The starting design is a helical minibinder of 84 residues that lays its second and third helices against the strands and loops of ADAMTS-like protein 3 from deer (Cervidae). The target sequence may be just one domain of that protein.

Target: MGRELEDLEEVPPGNVLETFWELGNWTHCSATCGHLGAQVQRPQCLMANGQEVSEAFCDQLRKPRAAFQPCNIRDCPPRWLTGTWSECSVSCGEGFRSRQVTCKRTRANGTVQALPPRVCIPRDRPLGRRPCSSHPCVQGLVEQGNQVMLTNLVF

Starting design: MSRLSRRQRRELRRELRRRLREPTQASFFELLWDLVDMGLSEEEIEAIRRIVAAVYEGRYDEIEDLEEEYEVDEVVLEVLRELQ

The predicted pose of the binder on its target:
Amino acid sequence: MGRELEDLEEVPPGNVLETFWELGNWTHCSATCGHLGAQVQRPQCLMANGQEVSEAFCDQLRKPRAAFQPCNIRDCPPRWLTGTWSECSVSCGEGFRSRQVTCKRTRANGTVQALPPRVCIPRDRPLGRRPCSSHPCVQGLVEQGNQVMLTNLVF
Amino acid sequence: MSRLSRRQRRELRRELRRRLREPTQASFFELLWDLVDMGLSEEEIEAIRRIVAAVYEGRYDEIEDLEEEYEVDEVVLEVLRELQ
């Protein structure tokens, strides 16, 4: 009674990974409005059946460039914009910093349009001032070595 | 996240300075293409895109948040400081 000891399953011949580059789907747009909204298609490595595989299986010399295109190019609704904070109003003690707070909108044409403050939502308005403190104001005291000397007496 | 070569840093510095001086849509998209050609990672490109868009649109309070969200290359921070 003869019996085969192993049942070998062969991988079909010609099952070499046949892969190719294709640009994937566009990403979601990076913005909802303005003039700088962008979306991208990135290269992906696919098998003939459409399954995505590691990029290592595709010819790196044939990798296409990512594609970019504008999206959602339209005027934005108004919003509050802030400038940079100023220096503290005093060089010592307690004071305030300030910044510009403006109502503006970005236009599709690339300009930033100034608008009256009433056009923006008042509840959303950022602070235009905040407290700051610096070192204490010290009059006439200068540390020199291990001694303290008064200097304001010259005035 | 980011480990740019010396050549990549030099090229990135040059292009960022150039593009931030000319805040147009065309300049913005040319920057995106330049970043791809430099071989930056997707995360690095995304970080730079968001930061530059914020600068172009005057959204300066967002930039600090973006610097915290991404580990941007020192070159990006260097160029941003020059704008002050």
């Amino acid at each position: 009674m003869g019996r085969e000891l192993e049942d070998l399953e062969e991988v079909p011949p010609g099952n070499v990974l046949e892969t190719f580059w294709e640009l994937g789907n566009w990403t979601h747009c990076s913005a909802t409005c303005g003039h700088l909204g962008a979306q991208v298609q990135r290269p992906q490595c696919l098998m003939a059946n459409g399954q995505e595989v590691s990029e290592a299986f595709c010819d790196q010399l044939r990798k296409p460039r990512a594609a970019f295109q504008p999206c959602n190019i339209r005027d934005c609704p108004p919003r509050w914009l802030t400038g940079t904070w100023s220096e503290c109003s005093v060089s010592c003690g307690e004071g305030f910093r300030s910044r510009q707070v403006t109502c503006k909108r970005t236009r599709a044409n690339g300009t930033v349009q100034a608008l009256p403050p009433r056009v923006c939502i008042p509840r959303d308005r950022p602070l235009g001032r905040r407290p700051c403190s610096s070192h204490p104001c010290v009059q006439g005291l200068v540390e020199q070595g291990n001694q303290v000397m008064l200097t304001n007496l010259v005035f | 996240m980011s480990r740019l070569s010396r050549r990549q840093r030099r090229e990135l510095r040059r292009e960022l300075r150039r593009r931030l001086r000319e805040p147009t849509q065309a300049s913005f998209f040319e920057l995106l293409w330049d970043l791809v050609d430099m071989g930056l990672s997707e995360e690095e490109i995304e970080a730079i895109r968001r930061i530059v868009a914020a600068v172009y649109e005057g959204r300066y309070d967002e930039i600090e948040d973006l610097e915290e969200e991404y580990e941007v290359d020192e070159v990006v921070l260097e160029v941003l400081r020059e704008l002050q």

All structures and binding changes here are computed predictions, not measurements.

On helix 2, the binder's Phe29, Leu32, Trp33 and Val36 gather around target Phe68. Binder Phe28, Tyr56 and Glu57 cover target Leu36, while Gln25 hydrogen-bonds to the backbone of target His35. Salt bridges join binder Asp37, Glu42 and Glu62 to target Arg65, Arg42 and Arg79, respectively.

The first trial is Leu32Trp/Ala53Trp, and predicted affinity is badly compromised. Leu32 rests on target Phe68 and Ala53 only grazes target Leu36, but the variant cannot be placed reliably. There may be too little room for the indole rings.

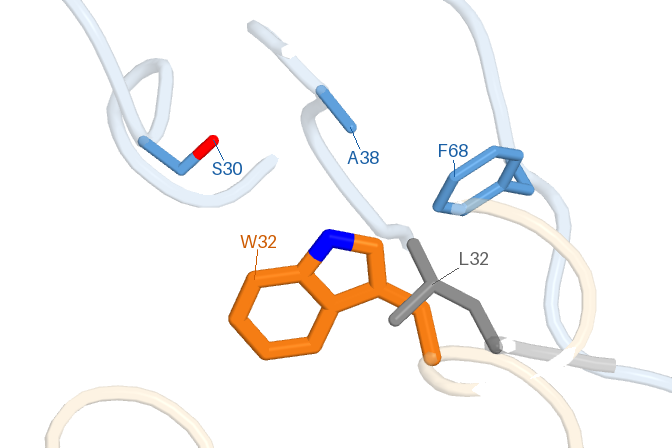
Leu32Trp near target Ser30, Ala38 and Phe68, with the old side chain gray, the new one orange and target residues blue. These views use one predicted model apiece and draw its polar contacts as dashes; the text follows the consensus of the predictions, so the two can differ.

Glu42Asp/Tyr56Lys/Glu57Asp makes predicted binding much weaker, and no dependable pose emerges. The shorter acids may struggle to reach target Arg42 and Thr106, while lysine puts a charge where a ring covered target Leu36.

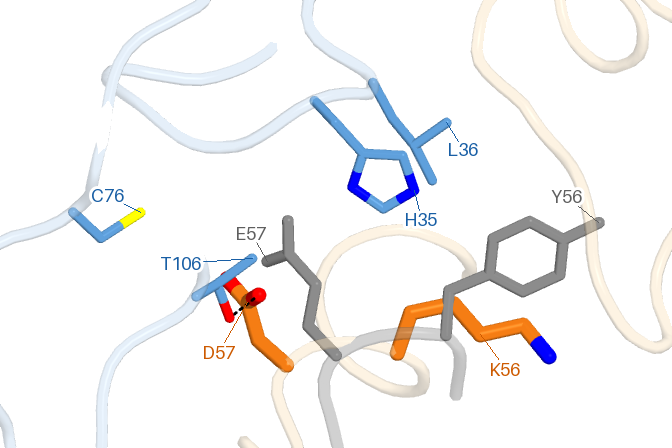
Glu57Asp and Tyr56Lys with target His35, Leu36, Cys76 and Thr106.

If the binder takes on Glu42Gln/Arg59Ile, its engagement is predicted to be severely impaired. Gln42 still lies against target Arg42 but forms no salt bridge, and Ile59, in a loop, hardly reaches target Arg79, which Arg59 leaned on despite their like charges. The binder shifts, and its Pro23 replaces Gln25 in hydrogen-bonding to target His35.

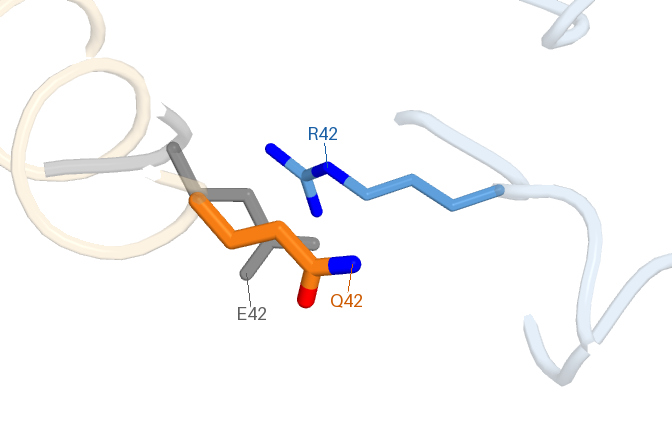
Glu42Gln beside target Arg42.

For Glu42Lys/Glu57Tyr, computed affinity falls steeply. There is no trustworthy pose to inspect, but lysine would face target Arg42 with a like charge, and tyrosine adds bulk beside target Leu36 and Thr106.

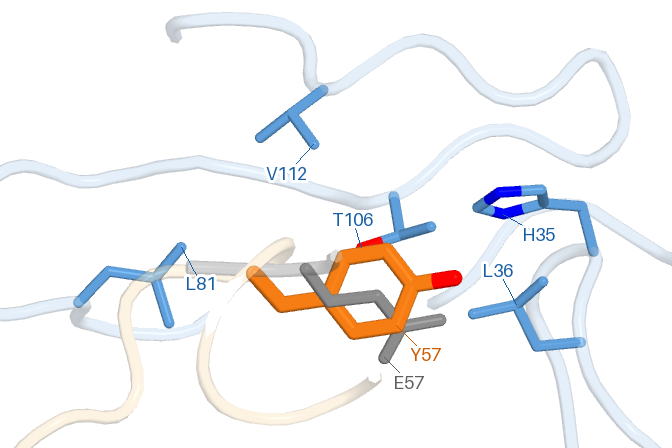
Glu57Tyr, overlaid on the parent pose, with target His35, Leu36, Leu81 and Thr106.

Phe28Leu/Arg49Asp/Glu57Ser makes modelled binding far weaker and leaves the placement uncertain. Both Phe28 and Glu57 give way to smaller side chains, probably uncovering target Leu36, and aspartate may be too short to keep Arg49's hydrogen bond to target Ser30.

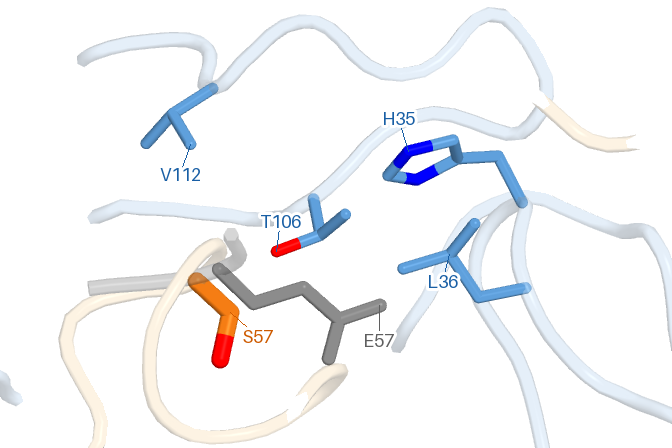
Glu57Ser with target His35, Leu36, Thr106 and Val112.

With Glu42Pro/Glu57Leu, engagement is expected to suffer greatly. The complex has no convincing pose. Proline removes the charge paired with target Arg42 and may disturb helix 3, while leucine offers no polar group near target Thr106.

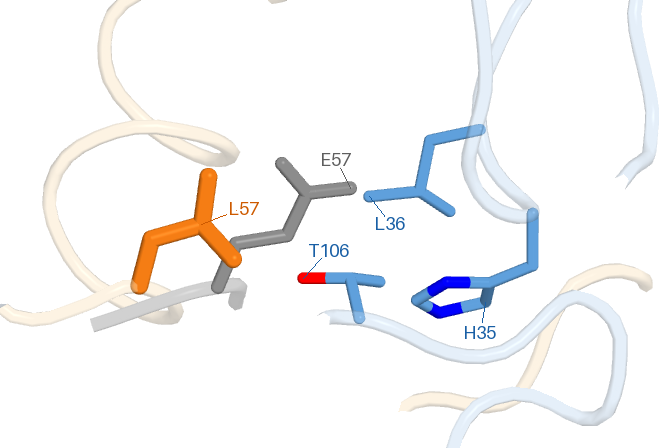
Glu57Leu, overlaid on the parent pose, with target His35, Leu36 and Thr106.

Predicted affinity for Phe29Glu/Val36Phe/Glu57Ser is heavily compromised. In the parent sequence, Phe29 nestles among target Ala38, Phe68, Gln69 and Pro70, where burying a carboxylate should be costly. With the pose unresolved, that cost cannot be separated from the added bulk by target Phe68 or the shorter side chain by Leu36.

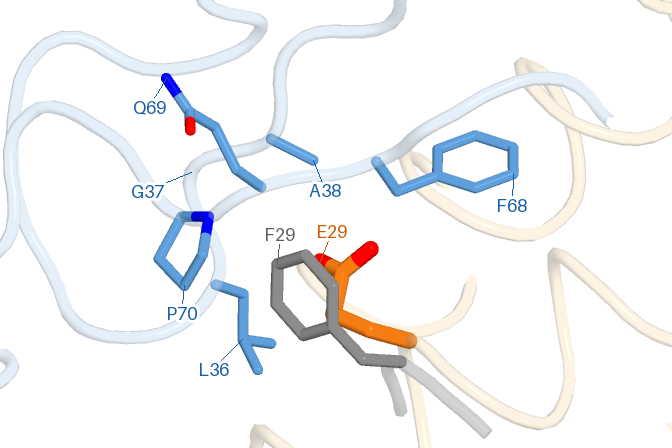
Phe29Glu, overlaid on the parent pose, with target Ala38, Phe68, Gln69 and Pro70.

Glu42Leu/Glu57Asp makes computed binding weaker. Leu42 keeps contact with target Arg42 without the salt bridge, and Asp57 leaves target Leu36 and Thr106 to skim the region around Cys33 and Cys76. As the binder moves, Gln25 loses its hydrogen bond and Glu62 its salt bridge. The loss is milder than in the earlier Asp57 trial, suggesting that Asp42 or Lys56 added to the damage there.

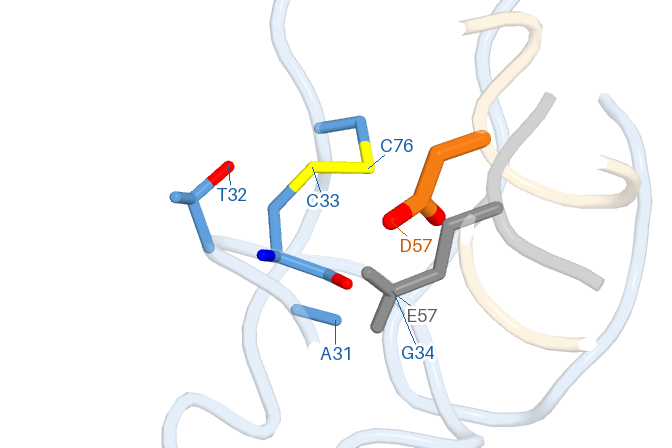
Glu57Asp, with the old binder overlaid on the new pose, near target Ala31, Cys33, Gly34 and Cys76.

If the binder carries Phe28Lys/Glu62Lys, its predicted engagement drops sharply. No reliable pose is found. One lysine replaces a ring on target Leu36 and the other reverses the charge facing target Arg79, so either could be responsible.

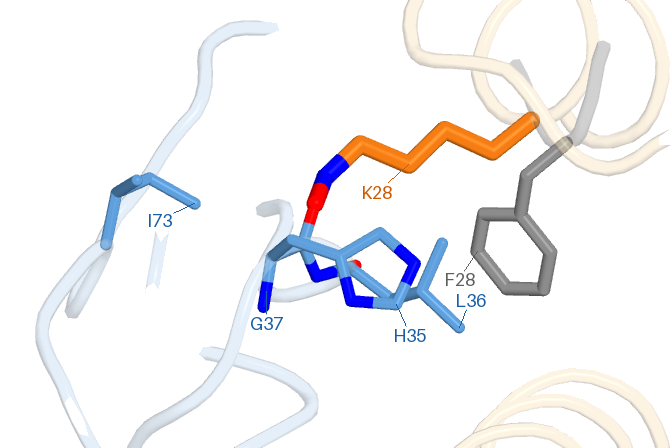
Phe28Lys with target His35, Leu36, Gly37 and Ile73.

Modelled affinity for Leu32Met/Glu57Phe/Asp61Asn is much reduced. The original residues meet target Phe68, Leu36 with Thr106, and, faintly, Thr82. The variant has no settled placement, so its contacts cannot explain the loss.

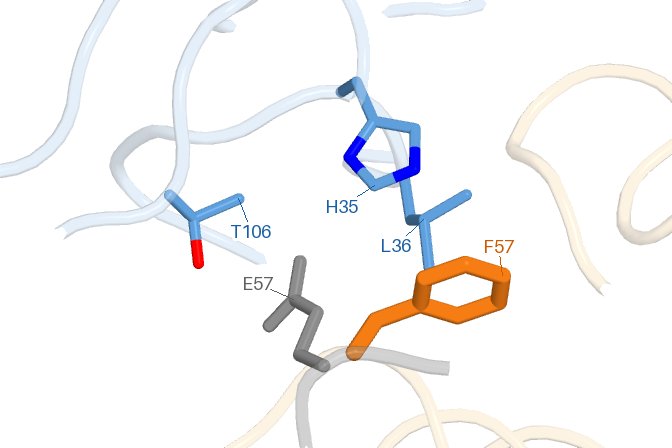
Glu57Phe, overlaid on the parent pose, with target His35, Leu36 and Thr106.

Tyr56Val/Tyr60Trp makes predicted binding weaker. Val56 keeps target Leu36 and adds His35 and Thr106, including a backbone hydrogen bond to the latter, while Trp60 trades a faint touch on target Thr82 for packing against Leu81. However, the binder shifts: Glu57 and Gln25 lose their contacts, and Glu42 approaches the like charge of target Glu55. These costs seem to outweigh the local gains.

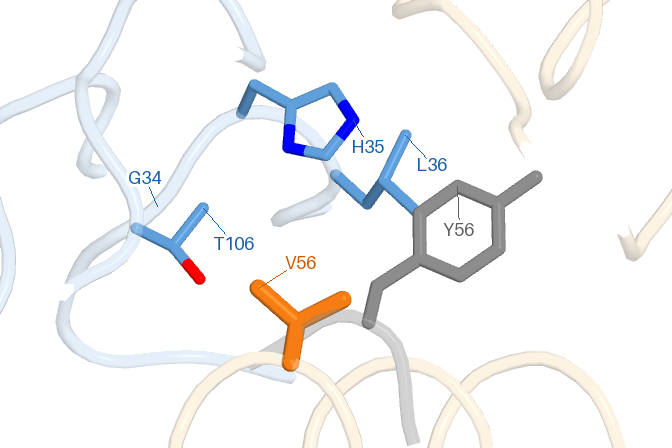
Tyr56Val, with the old binder overlaid on the new pose, near target Gly34, His35, Leu36 and Thr106.

If the binder takes on Phe29Tyr/Glu42Ser/Arg59Val, its engagement is expected to be badly impaired. The pose is uncertain, but the added hydroxyl may crowd the site around target Phe68 and Pro70, serine cannot form the salt bridge with target Arg42, and valine probably falls short of target Arg79.

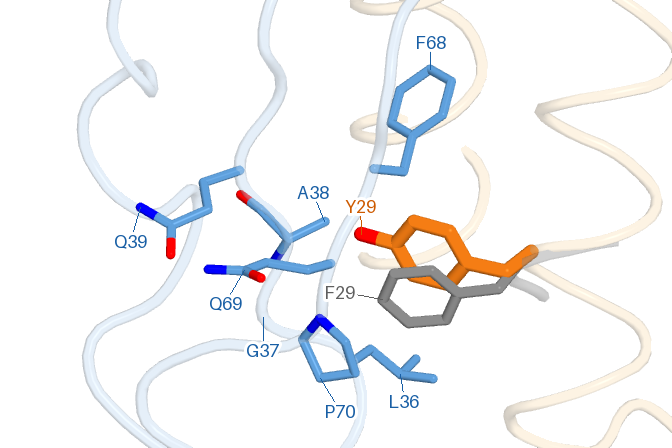
Phe29Tyr, overlaid on the parent pose, with target Ala38, Phe68, Gln69 and Pro70.

Predicted affinity for Glu57Gln/Asp61Gly is improved. Gln57 retains target Leu36 and Thr106 and adds His35, perhaps because it has glutamate's reach and polarity without the charge. Where Asp61 only brushed target Thr82, Gly61 in helix 4 forms a backbone-to-backbone hydrogen bond with that strand residue, and binder Arg59 now rests on target Leu81. Either change could supply the gain, and both enter the parent sequence.

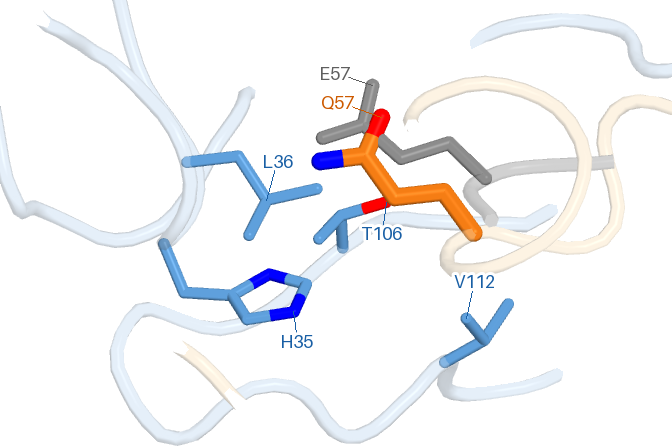
Glu57Gln with target His35, Leu36, Thr106 and Val112.

Trp33Gln/Gln57Leu/Arg59Tyr makes computed binding far weaker than in the new parent sequence. It replaces the indole spread over target Arg65 to Phe68, the amide beside target His35 and the arginine on target Leu81. Without a dependable pose, the contacts cannot show which matters most.

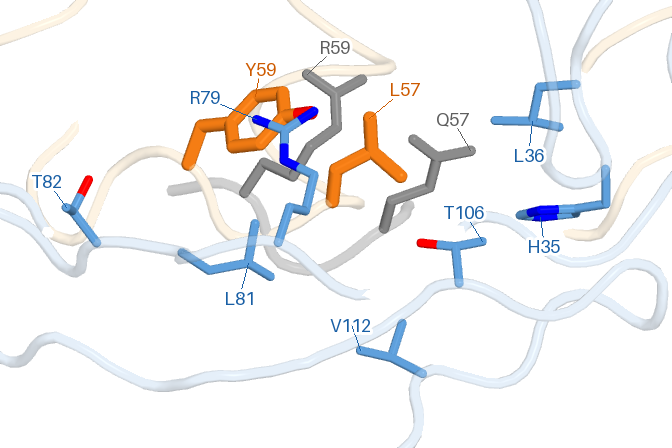
Gln57Leu and Arg59Tyr, overlaid on the parent pose, with target His35, Leu36, Arg79, Leu81 and Thr106.

With Glu30Ala/Trp33Gln/Val36Tyr, engagement is predicted to be enhanced. Val36 met only target Phe68, whereas Tyr36 also reaches target Val40, Arg42 and Ala66. Gln33 keeps target Arg65 and Phe68 but releases Ala66 and Ala67, possibly making room for the tyrosine one helical turn away. Binder position 30 has no lasting contact before or after, and Arg49 loses its hydrogen bond to target Ser30. The credit cannot be divided, and all three changes join the parent sequence. Since Gln33 is tolerated here, the previous loss may have come from Leu57 or Tyr59, or from removing the indole with nothing to fill its place.

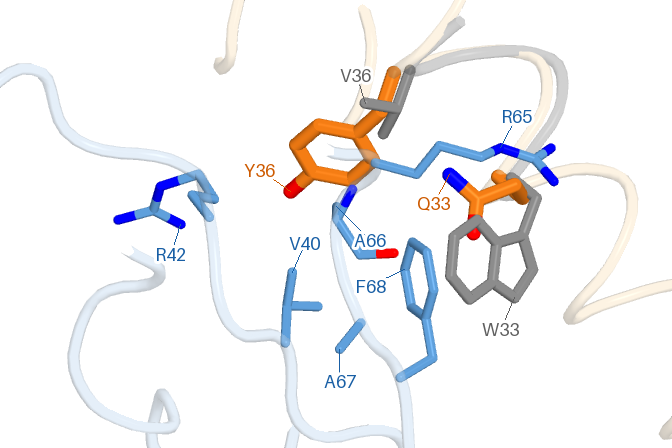
Trp33Gln and Val36Tyr with target Val40, Arg42, Arg65, Ala66 and Phe68.

Modelled affinity for Tyr60His/Leu77Val is compromised. Tyr60 skimmed target Thr82 and Thr84, and His60 only grazes Leu81. Binder position 77, in helix 5, makes no steady contact in either form, so any effect is probably through the binder's own fold. The pose moves, costing Gln25 its hydrogen bond and separating Gln33 from target Arg65 and Tyr36 from target Val40.

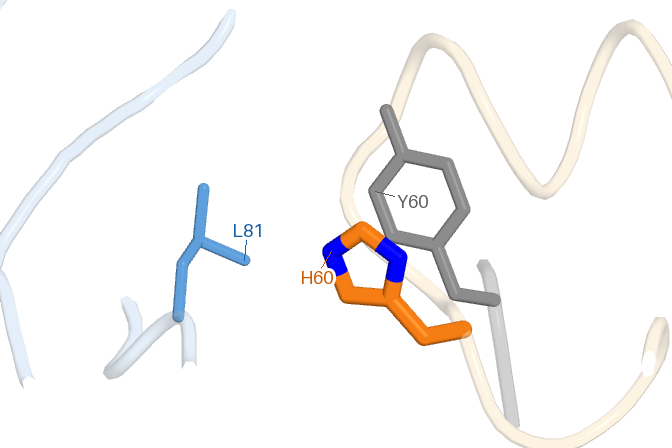
Tyr60His, with the old binder overlaid on the new pose, beside target Leu81.

The best design carries Glu30Ala/Trp33Gln/Val36Tyr/Glu57Gln/Asp61Gly. Its interface is modelled with confidence, and its predicted binding is far better than that of the starting design.

Final design: MSRLSRRQRRELRRELRRRLREPTQASFFALLQDLYDMGLSEEEIEAIRRIVAAVYQGRYGEIEDLEEEYEVDEVVLEVLRELQ

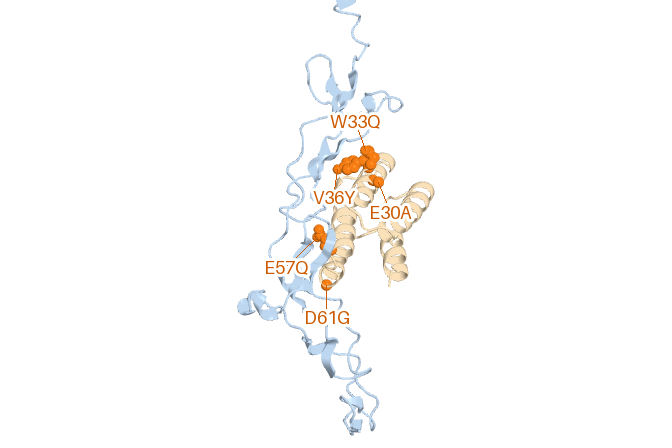
The final complex, with the target pale blue, the binder pale orange and the side chains that differ from the start as orange spheres.

The predictions favor a binder that covers two hydrophobic target residues, Phe68 and Leu36. Around Phe68, that means phenylalanine at binder position 29, leucine at 32, and glutamine at 33 paired with tyrosine at 36. Over Leu36, it means aromatic rings at binder positions 28 and 56 and a long polar side chain at 57, preferably glutamine, accompanied by Gly61 bonding to the backbone of target Thr82. The favored designs also keep binder Gln25 on the backbone of target His35, and acids at 37, 42 and 62 facing the target's arginines.

Because no change is tested alone, the cautions are inferences from combinations. The predictions disfavor replacing binder Glu42, reversing the charge at 62, putting charges at 28, 29 or 56, crowding 32 and 53 with tryptophan, and making position 57 short, aromatic or purely hydrophobic.